# Nanobody variants against CEMIP

The target is a domain of human CEMIP (UniProt Q8WUJ3).

Target sequence: NDFAYIEVDGKKYPSSEDGIQVVVIDGNQGRVVSHTSFRNSILQGIPWQLFNYVATIPDNSIVLMASKGRYVSRGPWTRVLEKLGADRGLKLKEQMAFVGFKGSFRPIWVTLDTEDHKAKIFQVVPIPVVKKKKL

Starting nanobody, numbered sequentially: QVQLVESGGGLVQPGGSLRLSCAASGFTFSDHDMMWVRQAPGKGPEWIAHIYDSGDTFRDDSTKGRFTISRDNAKNTLYLQMTSLKPEDTALYYCARGVSESYRHDVRGPGTQVTVSS

Here is the predicted structure of the unmutated complex.
Amino acid sequence: NDFAYIEVDGKKYPSSEDGIQVVVIDGNQGRVVSHTSFRNSILQGIPWQLFNYVATIPDNSIVLMASKGRYVSRGPWTRVLEKLGADRGLKLKEQMAFVGFKGSFRPIWVTLDTEDHKAKIFQVVPIPVVKKKKL
Amino acid sequence: QVQLVESGGGLVQPGGSLRLSCAASGFTFSDHDMMWVRQAPGKGPEWIAHIYDSGDTFRDDSTKGRFTISRDNAKNTLYLQMTSLKPEDTALYYCARGVSESYRHDVRGPGTQVTVSS
């Protein structure tokens, strides 16, 4: 009974295929600038398409990701999360939801939820995104 | 110009050990994460282990601690130490460059064959 969507400021971005969805938000203005899916068949090998996509995300971008389906949250693609602020050496369960950041620092709101059945994140991100020292 | 070349494969008996090497050229090796992947005939690729530019490692639990990834940045070389080899480890083993900020195309080697058989 797997379904996935990403919602930004009330607008939903649903997934049609098993794999991962990626939504990119400009951290200066808070506007969604990209919504892309990577199907599971791409994720099982060395997914150069995903690697290249992430490399081209502009700095100061908020990056949302969500899994759909089984056996998605494994393979070398999962290291992409670490480049977007997840903890190094992370291990994923069957499902994941992620709020990350492309940039030279790691905002405190970067969040990963990973569960065997359903992963969910609700997050408010300050706009514009700026480097802040943690208290 | 960017090149990865694996070596060290071969025929080995069950329970044996092998050390695979991956020679890198054409890019700043020390700036990149690296990984080992294997593929048996008729099957999909299987990720084995990952090493960060820092030298820290992550390995997939499927090898159950039998395989160790390492790197020597001075020699631009990535290694995979395999122990307690089993017939199911028979595959083409190749190295690949991990996620990077300037990644524009697939960077992987042609692979080295490991065959575990009596």
């Amino acid at each position: 009974n797997d379904f996935a969507y990403i919602e930004v400021d009330g607008k939903k971005y649903p997934s049609s295929e098993d794999g991962i969805q990626v939504v990119v938000i400009d951290g200066n203005q808070g506007r969604v600038v990209s919504h892309t899916s990577f199907r599971n068949s791409i994720l099982q090998g060395i997914p150069w398409q995903l690697f290249n996509y992430v490399a081209t995300i502009p700095d100061n971008s908020i990056v949302l990701m969500a899994s759909k389906g089984r056996y998605v949250s494994r393979g070398p693609w999962t290291r992409v999360l670490e480049k977007l602020g997840a903890d190094r050496g992370l291990k994923l369960k069957e499902q994941m939801a992620f709020v990350g950041f492309k940039g030279s620092f790691r905002p405190i709101w970067v969040t990963l939820d990973t569960e065997d059945h359903k992963a969910k994140i609700f997050q408010v991100v300050p706009i514009p995104v700026v480097k802040k020292k943690k208290l | 110009q960017v090149q990865l070349v694996e070596s060290g494969g071969g025929l080995v008996q069950p329970g044996g050990s092998l050390r695979l090497s991956c020679a890198a050229s054409g890019f700043t090796f020390s700036d990149h994460d690296m990984m080992w992947v294997r593929q048996a005939p008729g099957k999909g690729p299987e990720w084995i282990a990952h090493i960060y530019d820092s030298g820290d490692t992550f390995r997939d639990d499927s090898t159950k601690g039998r395989f160790t990834i390492s790197r020597d940045n001075a020699k631009n070389t990535l290694y995979l130490q395999m122990t307690s080899l089993k017939p199911e480890d028979t595959a083409l083993y190749y190295c690949a460059r991990g996620v990077s900020e300037s990644y524009r195309h697939d960077v992987r080697g042609p692979g080295t064959q490991v065959t575990v058989s009596s």

All structures and binding effects here are computed, not measured.

## H50W

Problem: The starting nanobody has no reliable pose, so the contacts of its CDR2 residue His50 are unknown. Does H50W improve complementarity with the target?

Solution: No, predicted binding worsens. The pose remains uncertain, so contacts cannot explain why.

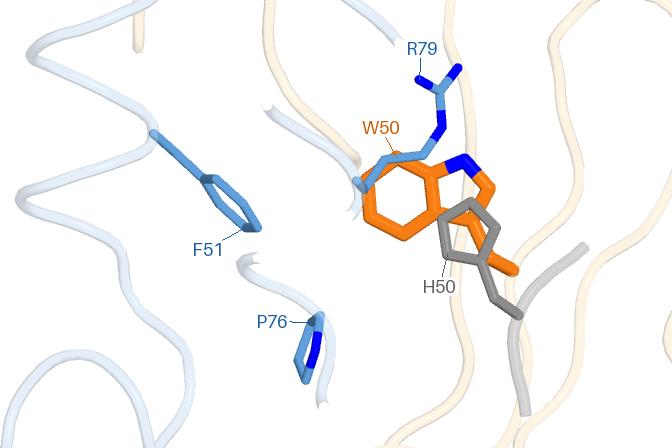
H50W near target Phe51, Pro76 and Arg79, with the old side chain gray, the new one orange and target residues blue. Each close-up shows one of several predicted models, with close polar atoms joined by dashes; a bond that most other predictions lack is treated as absent in the text.

## H50K

Problem: Would you expect H50K, which puts a flexible, positive side chain at the same position, to loosen the binder's hold?

Solution: Yes, the modelled hold loosens, again without a trustworthy pose to interpret.

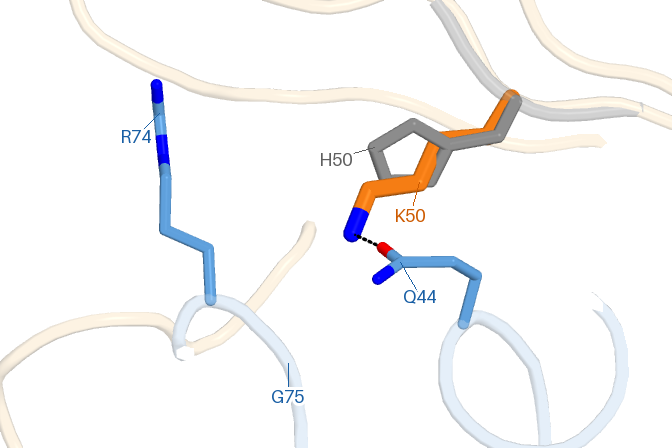
H50K near target Gln44, Arg74 and Gly75, with the old binder laid onto the new pose.

## A96Q

Problem: Binder Ala96, in CDR3, also has no established contacts. By your best estimate, does A96Q strengthen, weaken or preserve binding?

Solution: It weakens binding, by this estimate. The complex is too uncertain to suggest a cause.

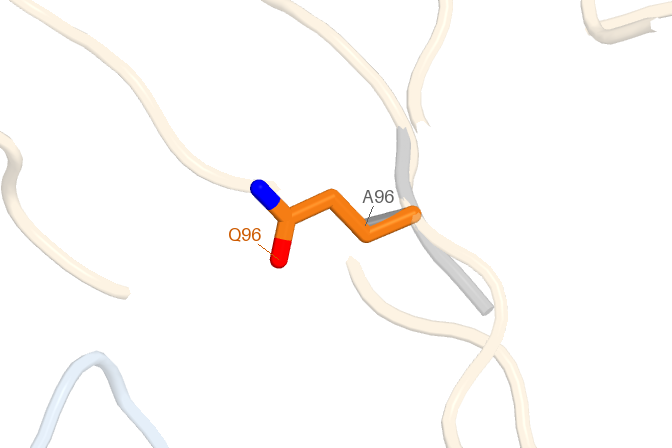
A96Q, with the old binder laid onto the new pose and no target residue close enough to draw.

## H50Y

Problem: Does H50Y, which replaces the starting binder's histidine with a larger, hydroxyl-bearing ring, improve complementarity?

Solution: Yes, predicted binding improves. A credible pose emerges, with Tyr50 against target Pro76 and Arg79. Tyrosine may offer a packing face that histidine and lysine cannot match, without tryptophan's bulk. This variant becomes the parent sequence.

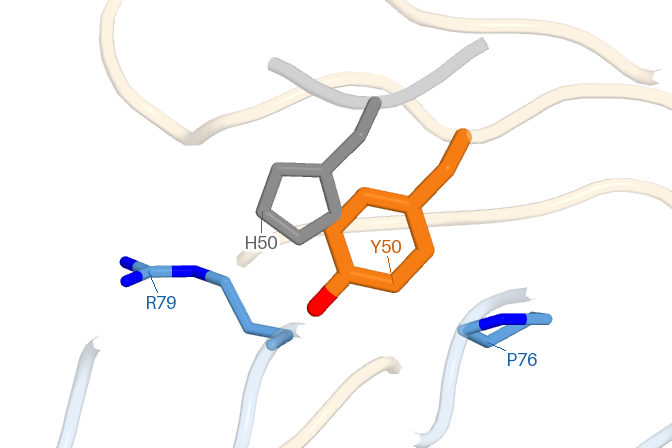
H50Y beside target Pro76 and Arg79.

## Y52W/F58A

Problem: In CDR2, Tyr52 lies against target Arg79, Glu82 and Arg88, hydrogen bonding to Glu82, while Phe58 covers target Gly75 and Pro76. Would you expect Y52W/F58A to loosen the hold?

Solution: Yes, the predicted hold loosens greatly, and no dependable pose remains. Losing either the tyrosine hydroxyl or the phenyl ring could be responsible.

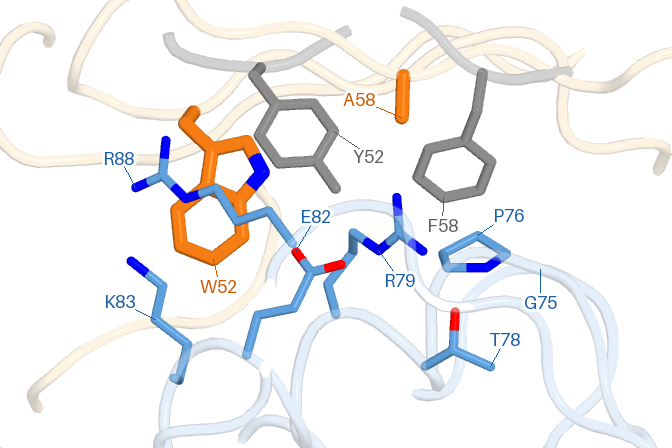
Y52W/F58A near target Gly75, Pro76, Arg79, Glu82 and Arg88.

## S54D/S100W

Problem: Ser54 in CDR2 grazes target Arg88, and Ser100 in CDR3 grazes target Ala55. Does S54D/S100W strengthen, weaken or preserve binding?

Solution: It weakens predicted binding. Asp54 forms a salt bridge with Arg88, and Trp100 meets target Val54, Val80 and Lys83. However, the pose shifts, and binder Met35 loses target Ile46, Phe51 and Pro76. The local gains may cost better packing elsewhere.

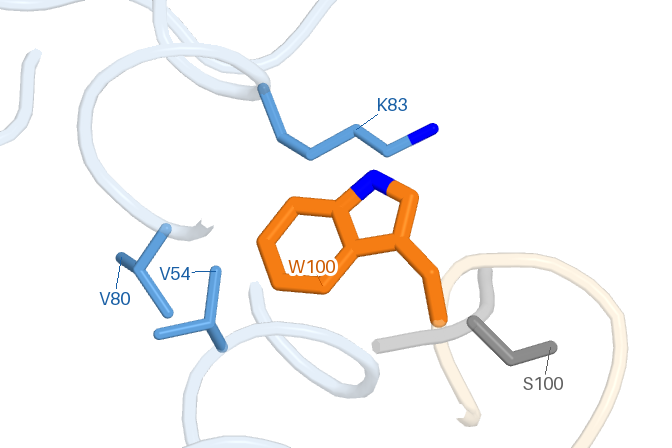
S100W beside target Val54, Val80 and Lys83.

## M35I/F58M

Problem: Met35 in CDR1 contacts target Ile46, Phe51 and Pro76, and binder Phe58 covers Gly75 and Pro76. Does M35I/F58M improve complementarity?

Solution: Yes, computed binding improves, and both changes join the parent sequence. Ile35 meets target Trp48, Met58 keeps phenylalanine's partners, and binder Asp53 gains a salt bridge to target Arg79. The hydrophobic surfaces may fit better, though neither change can be credited alone.

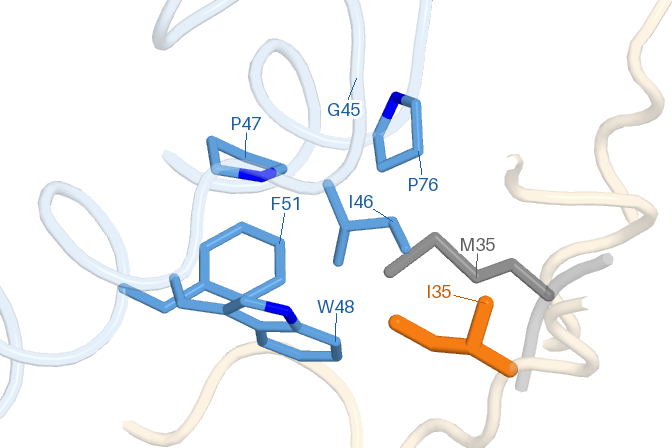
M35I near target Ile46, Trp48, Phe51 and Pro76.

## M58E

Problem: Binder Met58 rests on target Gly75 and Pro76. Would you expect M58E to loosen the hold?

Solution: Yes, the predicted hold loosens sharply, and the pose becomes unreliable. Glutamate probably pays a price for shedding water against glycine and proline, which offer no compensating charge.

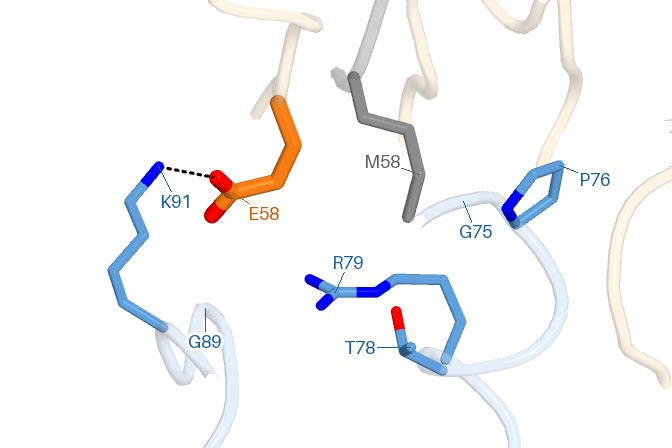
M58E near target Gly75, Pro76, Thr78 and Arg79.

## R104W/D106Q

Problem: In CDR3, Arg104 leans on target Thr56, and Asp106 only brushes target Asn52. What is your best estimate: does R104W/D106Q strengthen, weaken or preserve binding?

Solution: It weakens binding, by this estimate. Both new residues contact target Trp48, with Gln106 hydrogen bonding to it. Losses elsewhere may outweigh this, including binder Ser54's hydrogen bond to target Arg88 and binder Glu101's packing against target Lys83.

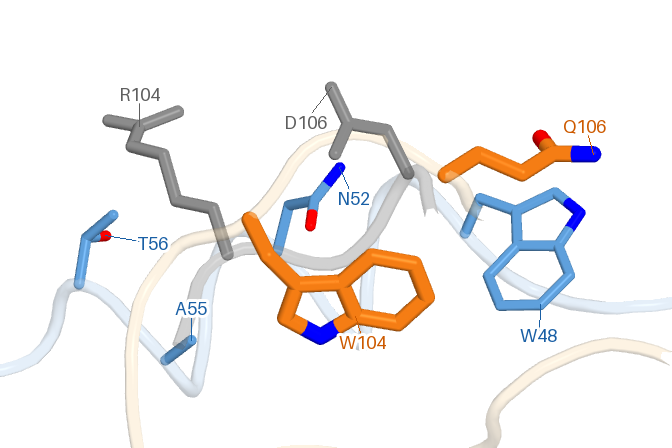
R104W/D106Q near target Trp48, Asn52 and Thr56.

## V99W/S102H/R104Y

Problem: In CDR3, Val99 contacts target Phe51, Arg79 and Lys83, Ser102 has no consistent partner, and Arg104 meets target Thr56. Does V99W/S102H/R104Y improve complementarity?

Solution: Yes, predicted binding improves, and all three changes enter the parent sequence. In a shifted pose, Trp99 keeps valine's partners and adds target Val54, Ala55 and Val80. Tyr104 lies against target Trp48 and Asn52, making a backbone hydrogen bond to the latter, which His102 just skims. Broader aromatic coverage of the target's helices plausibly helps, but the individual contributions are unresolved.

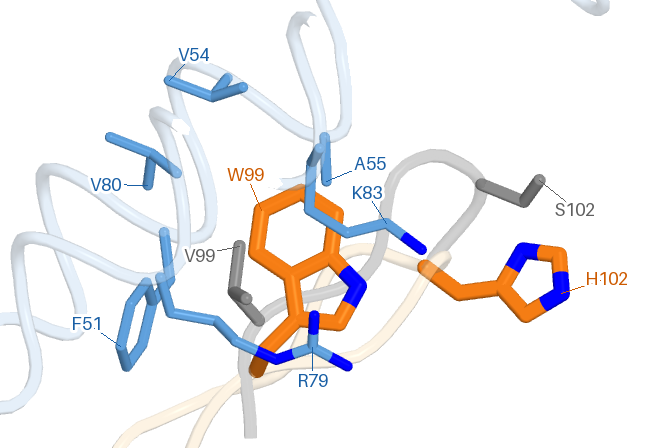
V99W/S102H with target Phe51, Val54, Ala55, Arg79, Val80 and Lys83.

## E101L

Problem: Glu101 in CDR3 forms a salt bridge with target Lys83. Would you expect E101L to loosen the hold?

Solution: Yes, the modelled hold loosens. Leu101 makes a backbone hydrogen bond to Lys83 instead, and binder Trp99 loses target Val80. Leucine cannot pair with lysine's charge, which likely explains the decline.

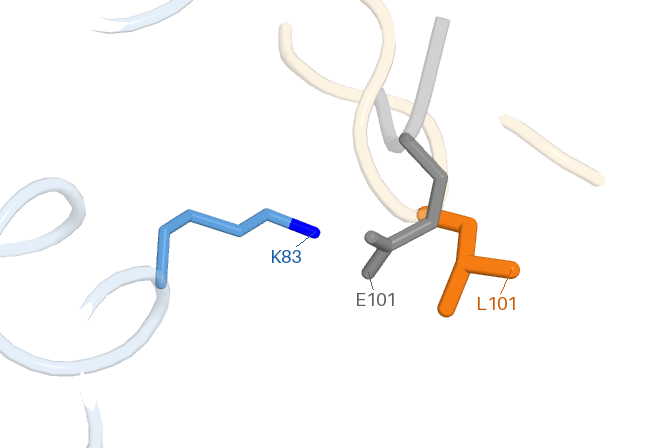
E101L beside target Lys83, with the old binder laid onto the new pose.

## Y103Q

Problem: Tyr103 in CDR3 sits against target Asn52 and Thr56. Does Y103Q strengthen, weaken or preserve binding?

Solution: It roughly preserves predicted binding. Gln103 reaches the same residues, suggesting that this polar patch does not need a ring. The parent sequence keeps Tyr103.

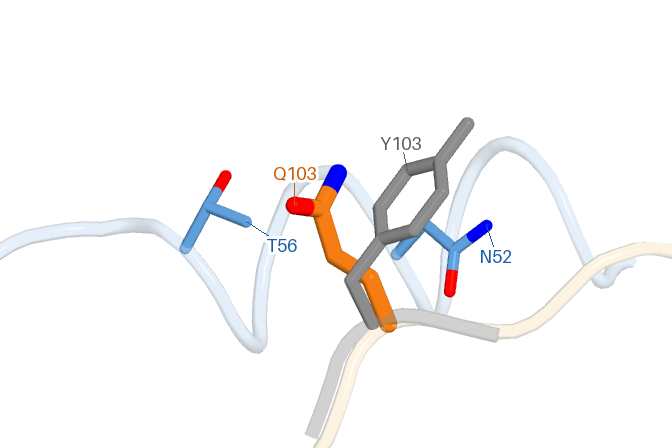
Y103Q beside target Asn52 and Thr56.

## M58A/Y104R

Problem: Binder Met58 covers target Gly75 and Pro76, while binder Tyr104 engages target Trp48 and Asn52. Does M58A/Y104R improve complementarity?

Solution: No, predicted binding becomes far worse. Ala58 makes no lasting contact. Arg104 keeps the backbone hydrogen bond to Asn52 and reaches target Ala55, but leaves Trp48. Lost packing at either site, or both, is the likely cause.

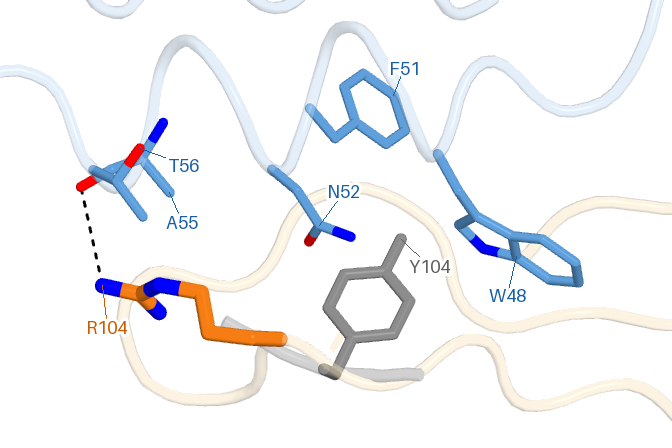
Y104R near target Trp48, Asn52 and Ala55.

## R59N/G98I

Problem: Arg59 in CDR2 has no stable target partner, and Gly98 in CDR3 lightly touches target Phe51. Would you expect R59N/G98I to loosen the hold?

Solution: Yes, the computed hold loosens greatly. Asn59 brushes target Arg74, and Ile98 presses against target Trp48 and Phe51. The pose shifts, and binder Trp99 loses target Ala55 and Arg79. Replacing glycine may crowd or reshape the loop, although R59N could also contribute.

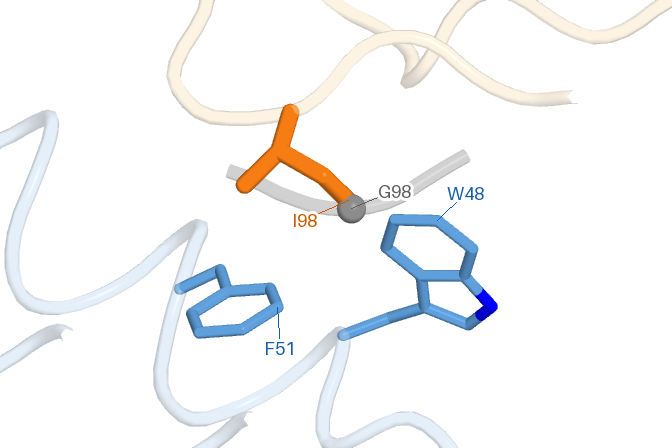
G98I beside target Trp48 and Phe51.

## M35I/H50Y/F58M/V99W/S102H/R104Y

The best design overall: QVQLVESGGGLVQPGGSLRLSCAASGFTFSDHDMIWVRQAPGKGPEWIAYIYDSGDTMRDDSTKGRFTISRDNAKNTLYLQMTSLKPEDTALYYCARGWSEHYYHDVRGPGTQVTVSS

Its predicted binding is far better than that of the start, and its interface is modelled with moderate confidence.

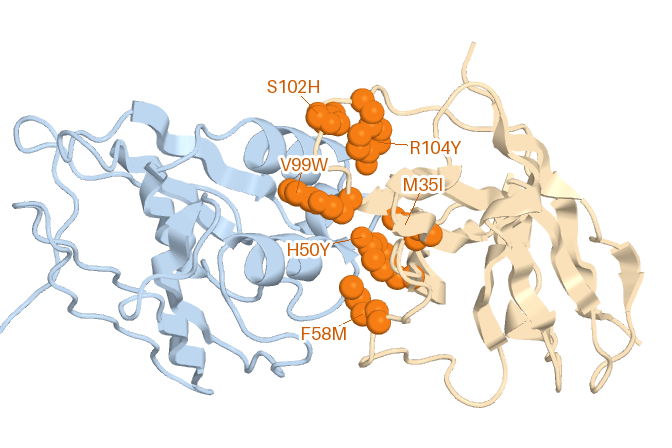
The final complex, with the target pale blue, the binder pale orange and side chains that differ from the start as orange spheres.

## What this target wants

Around target Gly75 and Pro76, the predictions favor uncharged packing: tyrosine at binder position 50 and a sizeable hydrophobic residue at 58, supported by binder Ile35 and Trp47. On the target's helices, they favor a combination with binder Trp99 spanning the Phe51 and Val80 patch and binder Tyr104 against Trp48.

The favored design also pairs binder Asp33, Asp56 and Glu101 with target Arg79, Arg88 and Lys83, respectively, and keeps binder Tyr52 hydrogen bonded to target Glu82. Binder position 103 accepts tyrosine or glutamine.

In the binder, the predictions argue against tryptophan or lysine at 50, glutamate at 58, glutamine at 96 and leucine at 101. Tryptophan at 52, alanine at 58 and bulk at 98 or 100 are also suspect, though each appears only alongside another change.